# An antibody Fv against ribosomal protein bL17

The binder covers a largely helical surface of bL17, a large ribosomal subunit protein from a Clostridiales bacterium. Lysines and arginines lie there among nonpolar side chains, with a short polar stretch nearby. Everything said here about binding comes from computed structures and computed outcomes, with nothing measured.

Target, possibly one domain of the protein: MFGKRKLGKTSAQRKAMLRQQVTDFLRDGKLETTYTRAKEVQPIAEKMIGLAKKGGLANYRNALSFITDEDVAKMLFDETSKKYAERNGGYTRVTRIGVRRGDAAEMAVIELV

Starting design: VH: QVQLVQSGAEVKKPGSSVKVSCKASGGLISIYGVSWVRQAPGQGLEWMGWIQPMLRDINYAQKFQGRVIITADESSNTAYMELNSLKSEDTAVYYCAKQSTRLLIGGVLIDVQVLDIWGQGTMVTVSS VL: DIVLTQTPLSLPVSLGDQASISCRSSQSLLHSDGNTYLHWYLQKPGQSPKLLIYKVSNRFSGVPDRFSGSGSGTDFTLKISRVEAEDLGVYFCSQIDEDDIITFGAGTKLELK

Backbone model:
């Protein structure tokens, strides 16, 4: 985290961490992190759920281009998508849970609804 | 298979702007990145910048910073590159290319970071 | 930005010759994730570039085994064991750095003597 800015963290490194966080969130259905990180994860996770609702091989390949774990992508397309068959958007919720001691980062939980 | 189809050739006067489109089929530009690369007649390839809409990530080569605007319209699955304040040196073929961070190769997701699918190119001629 | 220097800029050959093309980078291309994102593209006359070799030595789909890539750090080589007419064109090396900046070498034109 962070507390501090580092000139050593590259764009590629930050994107790799985000890709893994989205994959972990979709696997577990819940992620506790900073509010800023939760708001980065949320639109991507909802995009992935949208792909899974549409289904088909093309949408599955698009999801695999981002999701790091094929088992998670398969679960998303075979199981998770059915949960939201009648819902258009709003598949996730971010709830603020206070500040973290030390660096005072605002913390949040993102969860599947 | 992903295909990228670009808008047609353009003839422009110095000082004007050009906006080239790149329509994707067989894949979603919101998910993968789109790079823009130009090639002046008889010259090499020059990367201009890229966009990945899902990550809200736009990156420009330093040479074009301030003159290039790269955008995407997810509803039409189309990326755009706009180059302003055109000069005769901007005469080139402009390519869009799918930027793939990972590919599924032999059943394994591999980090590749390549330009694996290219559009047909758009000739932009800047002359007075 | 990382500069890629290709040599030679022009490589006249007879069909059946071996060909060797060098790409040298201004700094190490070893990425923090342990990969080396040095790629080779072939642009045949009147065509868009096509991916030939990815990550130094891996042939892309449909690329004949007469093409091989090698190298590490700052020095990379593309070899063609027996040049065929369909191999003529301009070869470009490329790299992507930790901040997602792409650069290309100036190109090597493979042409008949």
């Amino acid at each position: 985290m962070f507390g501090k800015r580092k000139l050593g963290k590259t764009s590629a490194q930050r994107k790799a961490m985000l890709r893994q966080q989205v994959t972990d969130f979709l696997r577990d259905g819940k992620l506790e992190t900073t509010y800023t990180r939760a708001k980065e994860v949320q639109p991507i996770a909802e995009k992935m759920i949208g792909l899974a609702k549409k289904g088909g091989l093309a949408n599955y390949r698009n999801a695999l281009s981002f999701i790091t774990d094929e088992d998670v992508a398969k679960m998303l397309f075979d199981e998770t998508s059915k949960k939201y068959a009648e819902r258009n958007g709003g598949y996730t919720r971010v709830t603020r849970i206070g500040v973290r001691r030390g660096d005072a980062a605002e913390m949040a939980v993102i969860e599947l609804v | 298979q992903v295909q990228l189809v670009q808008s047609g050739a353009e003839v422009k006067k110095p000082g004007s702007s050009v906006k080239v489109s790149c329509k994707a089929s067989g894949g979603l530009i919101s998910i993968y990145g789109v790079s823009w690369v130009r090639q002046a007649p008889g010259q090499g390839l020059e990367w201009m910048g890229w966009i990945q809409p899902m990550l809200r990530d736009i990156n420009y080569a330093q040479k074009f910073q301030g003159r290039v605007i790269i955008t995407a319209d997810e509803s039409s699955n189309t990326a755009y590159m706009e180059l302003n304040s055109l000069k005769s040196e901007d005469t080139a073929v402009y390519y869009c290319a799918k930027q793939s961070t990972r590919l599924l190769i032999g059943g394994v997701l591999i980090d590749v970071q390549v330009l694996d699918i290219w559009g047909q190119g758009t000739m932009v001629t800047v002359s007075s | 930005d990382i500069v890629l220097t290709q040599t030679p800029l022009s490589l006249p050959v007879s069909l059946g010759d071996q060909a060797s093309i060098s790409c040298r980078s201004s700094q190490s291309l070893l990425h923090s994730d342990g990969n080396t994102y040095l790629h080779w593209y072939l642009q045949k006359p009147g065509q868009s570039p096509k991916l030939l070799i990815y990550k130094v030595s891996n042939r892309f789909s449909g690329v004949p085994d007469r093409f091989s890539g090698s190298g590490s750090g700052t020095d990379f080589t593309l070899k063609i064991s027996r040049v065929e007419a369909e191999d003529l064109g301009v070869y470009f090396c490329s790299q992507i750095d930790e901040d997602d900046i792409i650069t290309f070498g100036a190109g090597t034109k493979l042409e008949l003597k």

Numbering is sequential along each chain. Binder residues are marked heavy-chain or light-chain, and all others belong to the target. Each round is compared with the parent, the best design so far.

## The CDR3 loops

Round 1. Heavy-chain Arg102 sits in CDR-H3, close to the like charge of Arg19. What does R102K do?

Result: The modelled interface deteriorates, and the parent stays. The lysine packs against Thr68 and heavy-chain Thr101 meets Arg19, but light-chain Glu98 loses hydrogen bonds to Thr10 and Ser11. These distant changes suggest a shift in the whole pose.

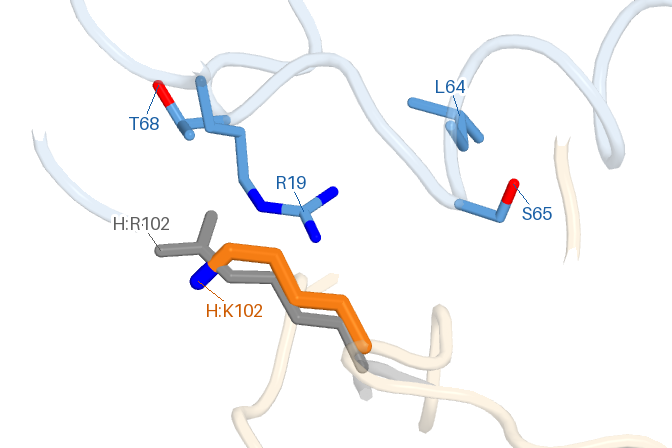
Heavy-chain R102K near Arg19 and Thr68, with the old side chain gray, the new one orange and target residues blue. Here and below, any dashes link polar atoms that lie close in one sampled model; a bond that most other predictions lack is treated as absent in the text.

Round 2. Light-chain Glu98, in CDR-L3, packs against Thr10 and hydrogen-bonds along Thr10, Ser11 and Ala12, mostly through backbone. How does E98Y fare?

Result: The modelled interface deteriorates sharply, and no reliable pose emerges. A bulky, uncharged ring may be a poor fit where the backbones approach so closely.

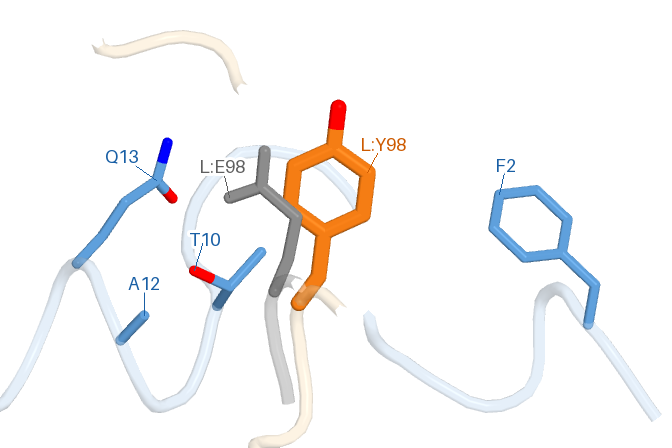
Light-chain E98Y with Thr10, Ala12 and Gln13.

## Around Lys47 and Lys15

Round 3. Heavy-chain Ser30 grazes Lys47, heavy-chain Thr101 grazes Arg19, and light-chain Asp99 hydrogen-bonds to the Ser11 backbone. What follows from heavy-chain S30N/T101I with light-chain D99S?

Result: A steep deterioration leaves the modelled interface without a trustworthy pose. Removing an acid beside a basic target could contribute, but the edits cannot be separated.

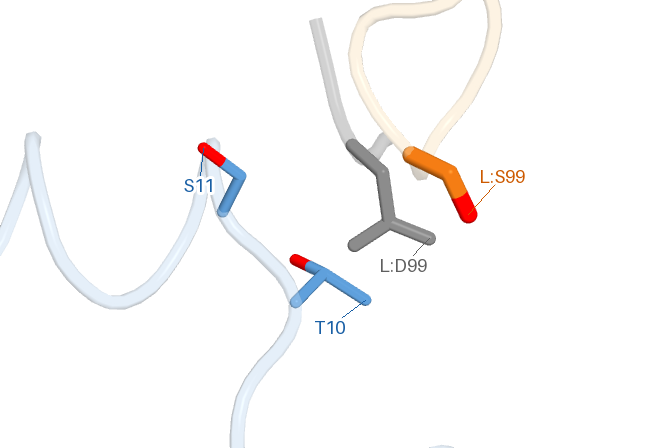
Light-chain D99S beside Thr10 and Ser11.

Round 4. Heavy-chain Ile31, in CDR-H1, packs against Lys47 and Asn62. Light-chain Asp100 hydrogen-bonds to Ser11 and forms a salt bridge with Lys15. What about heavy-chain I31H with light-chain D100N?

Result: The modelled interface deteriorates badly, and the binder cannot be placed with confidence. Either the more polar histidine or the loss of a charge partner for Lys15 could be responsible.

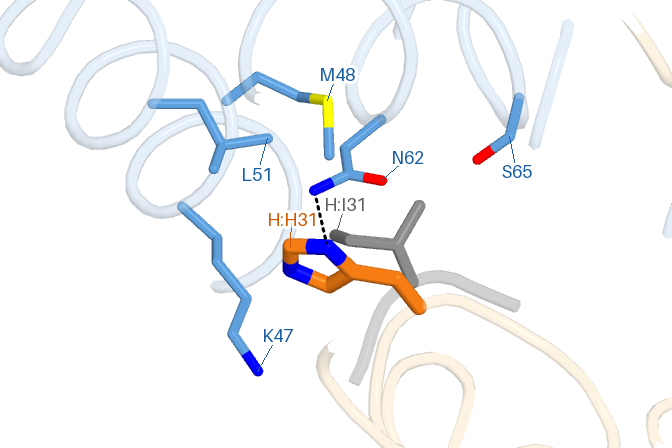
Heavy-chain I31H among Lys47, Leu51 and Asn62.

Round 5. Heavy-chain Ser30 brushes Lys47, while heavy-chain Leu55, in CDR-H2, packs against Lys15 and Phe66. Where does S30G/L55F lead?

Result: The modelled interface is essentially unchanged, so the parent stays. The glycine backbone hydrogen-bonds to Lys47, the phenylalanine also reaches Leu18, and heavy-chain Gln52 gains a hydrogen bond to Lys15. The contacts do not explain why no gain follows.

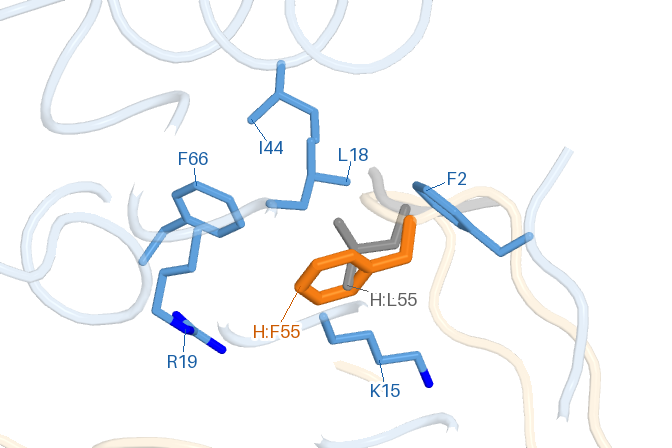
Heavy-chain L55F with Lys15, Leu18 and Phe66.

Round 6. Heavy-chain Met54 lies against Ile44, Lys47, Met48 and Phe66. Heavy-chain Asp57 forms a salt bridge with Lys15, and light-chain Asp99 bonds to the Ser11 backbone. What comes of heavy-chain M54Q/D57K with light-chain D99K?

Result: The modelled interface deteriorates severely, with no dependable pose. Two acids become bases facing a basic surface, and an amide enters a greasy patch. Any of these could do harm.

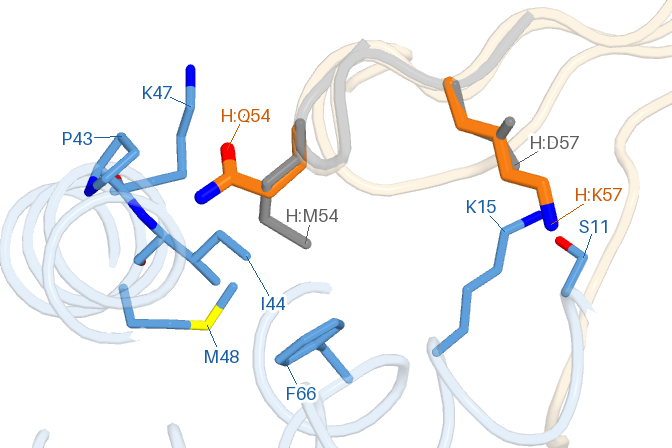
Heavy-chain M54Q/D57K laid onto the parent's pose, with Lys15, Ile44, Met48 and Phe66.

## The Leu64 and Ala12 flanks

Round 7. Heavy-chain Leu104 only skims Leu64, as light-chain His31 does Ala12. Light-chain Asp100 pairs with Ser11 and Lys15. What happens with heavy-chain L104F and light-chain H31R/D100E?

Result: The modelled interface improves, and all three edits pass into the new parent. The phenylalanine packs against Leu64, while the arginine still only skims Ala12. The glutamate keeps both polar bonds and adds packing on Ala12 and Lys15. Longer reach may help on both flanks, though this round singles out no edit.

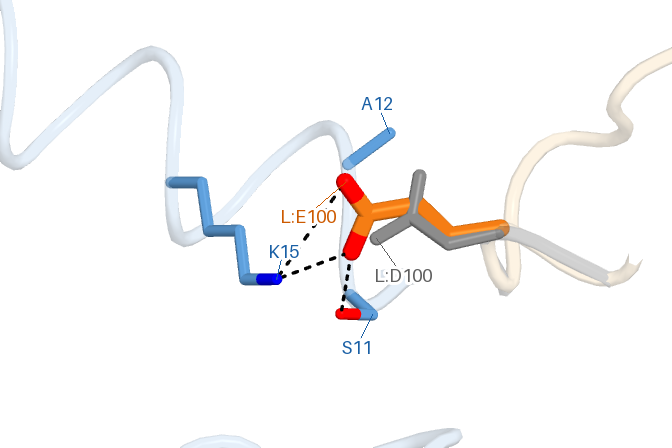
Light-chain D100E with Ser11, Ala12 and Lys15.

Round 8. Heavy-chain Leu109, in CDR-H3, rests on Leu64. What is the effect of L109A?

Result: The modelled interface holds about level, and the parent is kept. Alanine hardly reaches Leu64, and heavy-chain Arg102 loses a hydrogen bond to the Ile67 backbone. Neither contact seems essential.

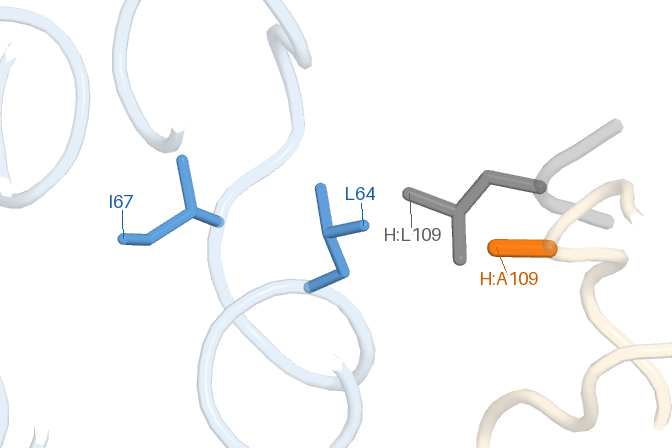
Heavy-chain L109A near Leu64 and Ile67.

## CDR-H2 and the Phe66 patch

Round 9. Heavy-chain Leu55 now touches Lys15, Ile44 and Phe66. How does L55F fare alone?

Result: The modelled interface improves, and the edit is carried forward. The ring packs against Lys15, Leu18 and Phe66, probably filling this patch better. The gain comes although light-chain Asp99 loses its packing and salt bridge with Arg5, and light-chain Glu98 a hydrogen bond to Thr10. The flat outcome in round 5 may reflect the accompanying heavy-chain S30G or the different parent.

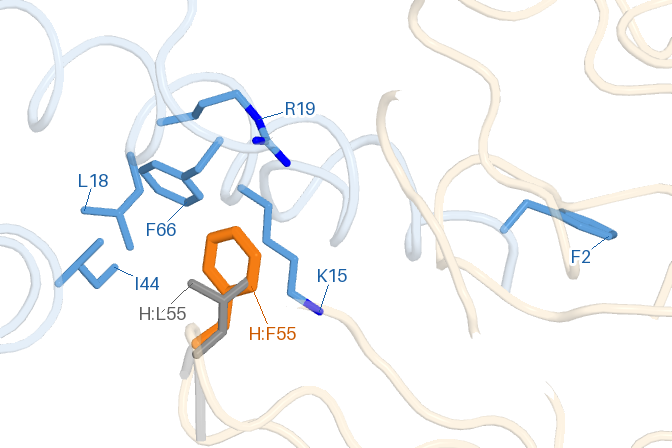
Heavy-chain L55F among Lys15, Leu18, Ile44 and Phe66.

Round 10. Heavy-chain Phe55 covers Lys15, Leu18 and Phe66, heavy-chain Arg56 packs against Pro43, and heavy-chain Asp57 pairs with Lys15. What does F55L/R56Q/D57Y bring?

Result: The modelled interface deteriorates greatly. The leucine misses Leu18, and the glutamine finds no lasting partner. The tyrosine hydrogen-bonds to Ser11 and packs against Ser11 and Lys15, but cannot form the salt bridge. These new contacts apparently fall short of the combined losses.

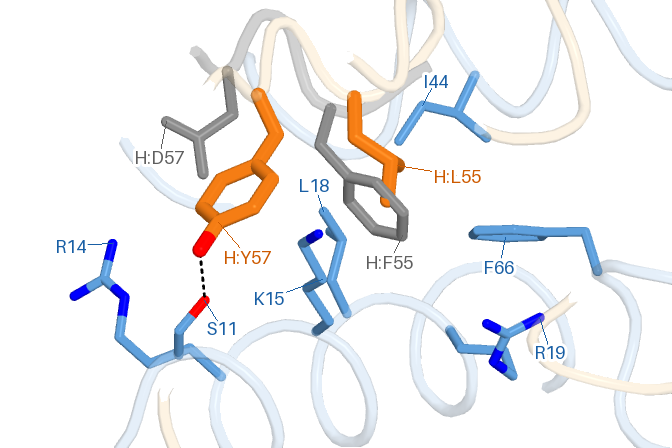
Heavy-chain F55L/D57Y with Ser11, Lys15, Leu18 and Phe66.

Round 11. Heavy-chain Met54 still contacts Ile44, Lys47, Met48 and Phe66. How does the site respond to M54R?

Result: This edit alone makes the modelled interface deteriorate drastically, leaving no credible pose. A positive charge is probably costly among nonpolar side chains and beside Lys47.

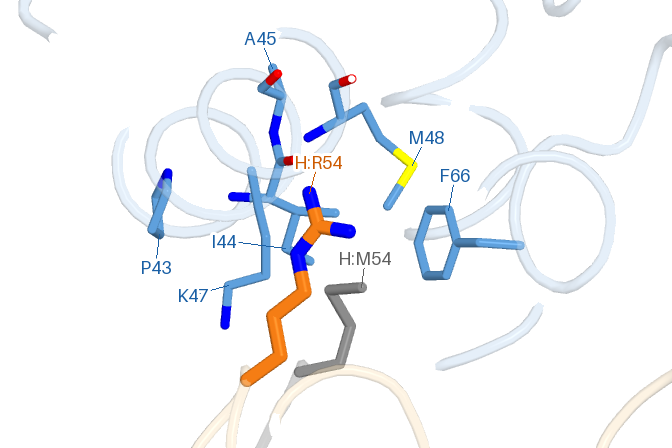
Heavy-chain M54R laid onto the parent's pose, with Ile44, Lys47, Met48 and Phe66.

Round 12. Heavy-chain Ile31 packs against Lys47, Leu51 and Asn62, and heavy-chain Gln52 hydrogen-bonds to Lys15. What does I31Q/Q52N change?

Result: The modelled interface deteriorates markedly. The new glutamine retains only Asn62, and the shorter asparagine has no stable target contact. Lost packing, the lost hydrogen bond or both may account for it.

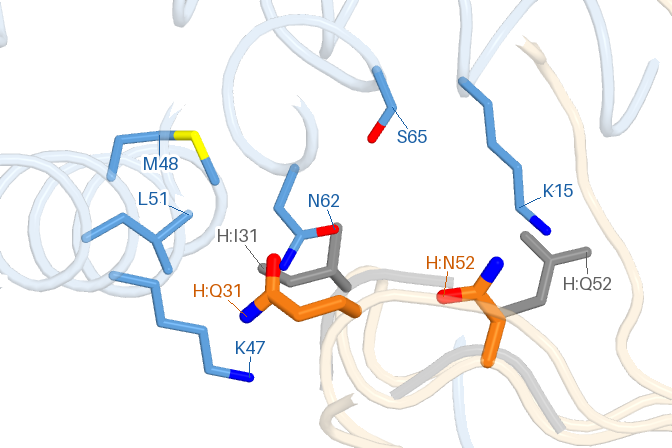
Heavy-chain I31Q/Q52N with Lys15, Lys47, Leu51 and Asn62.

## Across CDR-L3 and the heavy-chain loops

Round 13. Light-chain Glu98 packs against Thr10 and makes backbone hydrogen bonds from Thr10 to Ala12. What about E98D?

Result: Little changes in the modelled interface, and the parent stands. Aspartate keeps the same contacts. Together with round 2, this suggests that either acid suits the backbone pairing, whereas tyrosine does not.

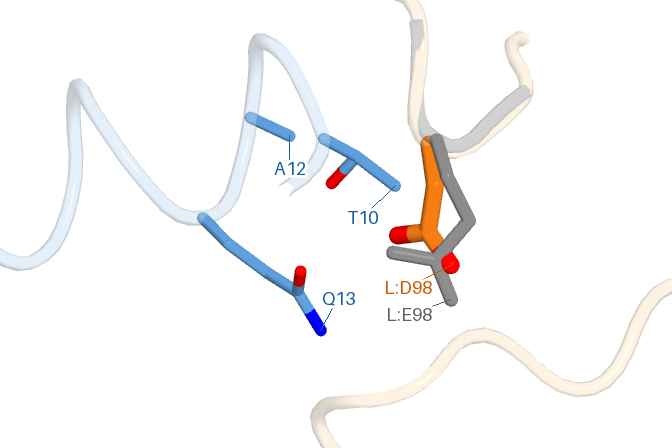
Light-chain E98D beside Thr10 and Ala12.

Round 14. Heavy-chain Leu109 lies on Leu64. What follows from L109Q?

Result: The modelled interface is much as before, and the edit is not kept. Glutamine still packs against Leu64. Light-chain Glu98 regains its Thr10 hydrogen bond, and light-chain Asp99 trades its Ser11 bond for a salt bridge with Arg5. As with alanine, the position appears tolerant.

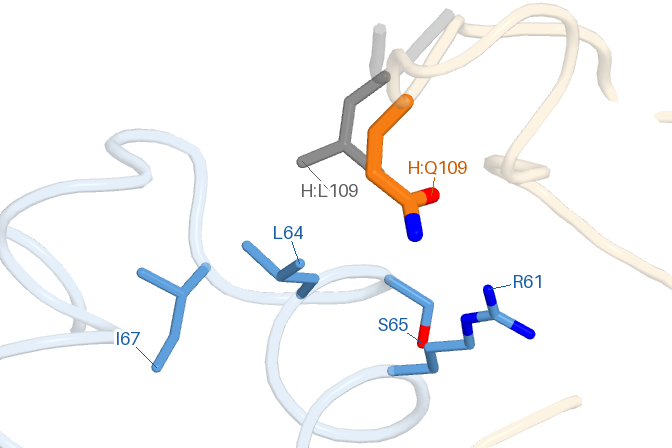
Heavy-chain L109Q near Arg61, Leu64 and Ser65.

Round 15. Heavy-chain Met54 occupies the Phe66 patch, heavy-chain Arg102 packs against Ser65, and light-chain Glu100 engages Ser11 and Lys15. How does heavy-chain M54E/R102S with light-chain E100K fare?

Result: No convincing pose forms, and the modelled interface deteriorates heavily. A charge in the nonpolar patch and a lysine facing Lys15 are both plausible causes, and the serine may add to the loss.

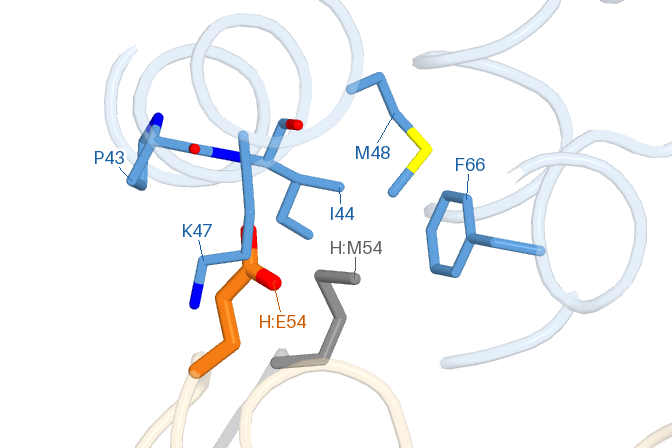
Heavy-chain M54E laid onto the parent's pose, with Ile44, Lys47, Met48 and Phe66.

Round 16. Heavy-chain Met54 touches Ile44, Lys47, Met48 and Phe66, while heavy-chain Gly107, in CDR-H3, has no regular partner. What does M54I/G107D do?

Result: The modelled interface improves, and this becomes the parent. Isoleucine packs only against Ile44 and Phe66, and aspartate just reaches Arg61. Light-chain Glu98 recovers its Thr10 hydrogen bond, while heavy-chain Arg102 leaves Ser65. A more rigid nonpolar side chain or an acid near Arg61 might help, but the contacts offer no clear explanation.

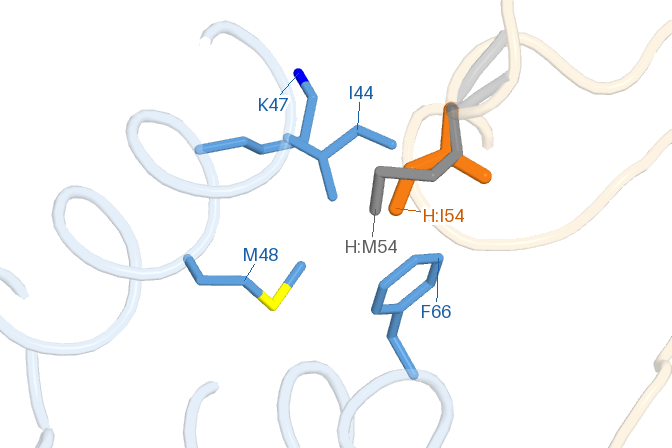
Heavy-chain M54I among Ile44, Lys47, Met48 and Phe66.

Round 17. Light-chain Glu100 hydrogen-bonds to Ser11, packs against Lys15 and forms a salt bridge with it. What is the effect of E100D?

Result: The modelled interface deteriorates, so glutamate stays. Aspartate keeps both polar bonds but loses the packing, and light-chain Ser32 loses its hydrogen bond to Gln13. The extra methylene seems to matter, which supports a role for this position in round 7.

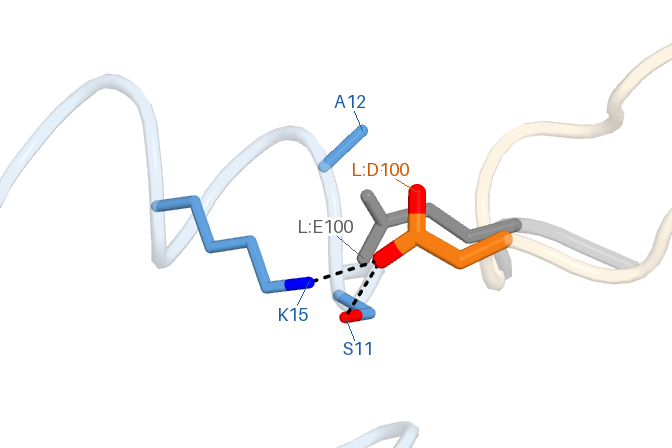
Light-chain E100D with Ser11, Ala12 and Lys15.

## What the target asks of a binder

The best design comes from round 16 and carries heavy-chain M54I/L55F/L104F/G107D and light-chain H31R/D100E. Its modelled interface is greatly improved over the start and is predicted with confidence.

Final design: VH: QVQLVQSGAEVKKPGSSVKVSCKASGGLISIYGVSWVRQAPGQGLEWMGWIQPIFRDINYAQKFQGRVIITADESSNTAYMELNSLKSEDTAVYYCAKQSTRLFIGDVLIDVQVLDIWGQGTMVTVSS VL: DIVLTQTPLSLPVSLGDQASISCRSSQSLLRSDGNTYLHWYLQKPGQSPKLLIYKVSNRFSGVPDRFSGSGSGTDFTLKISRVEAEDLGVYFCSQIDEDEIITFGAGTKLELK

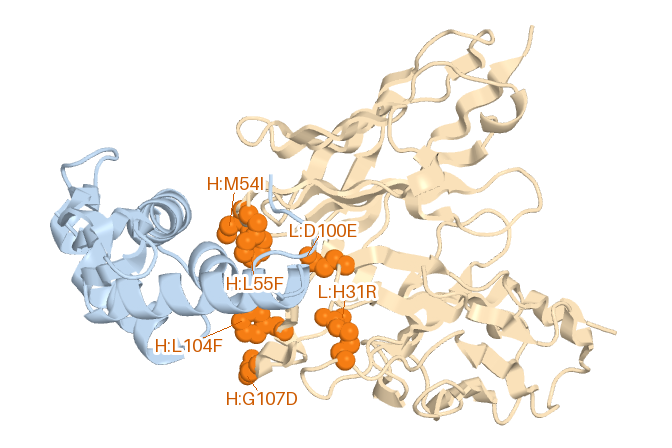
The final complex, with the target pale blue, the binder pale orange and side chains that differ from the start as orange spheres.

The predictions favor nonpolar side chains on the Phe66 patch: isoleucine at heavy-chain 54, against Ile44, and phenylalanine at heavy-chain 55, reaching Leu18. Heavy-chain Ile31 covers Lys47 and Asn62 nearby, and heavy-chain Phe104 packs against Arg61 and Leu64, though neither is tested alone.

They also favor acids facing the target's bases. Lys15 is held by heavy-chain Asp57 and light-chain Glu100, with a hydrogen bond from heavy-chain Gln52. Heavy-chain Glu74 pairs with Lys47, and light-chain Asp99 with Arg5. Glutamate is preferred to aspartate at light-chain 100, while either suits light-chain 98. Heavy-chain 102 does better with arginine than lysine, and heavy-chain 109 accepts leucine, alanine or glutamine.

The models argue against arginine at heavy-chain 54 and tyrosine at light-chain 98. On the weaker evidence of combined edits, they also discourage other polar residues at heavy-chain 54 or 31, and removing or reversing the negative charges around Lys15 and Ser11.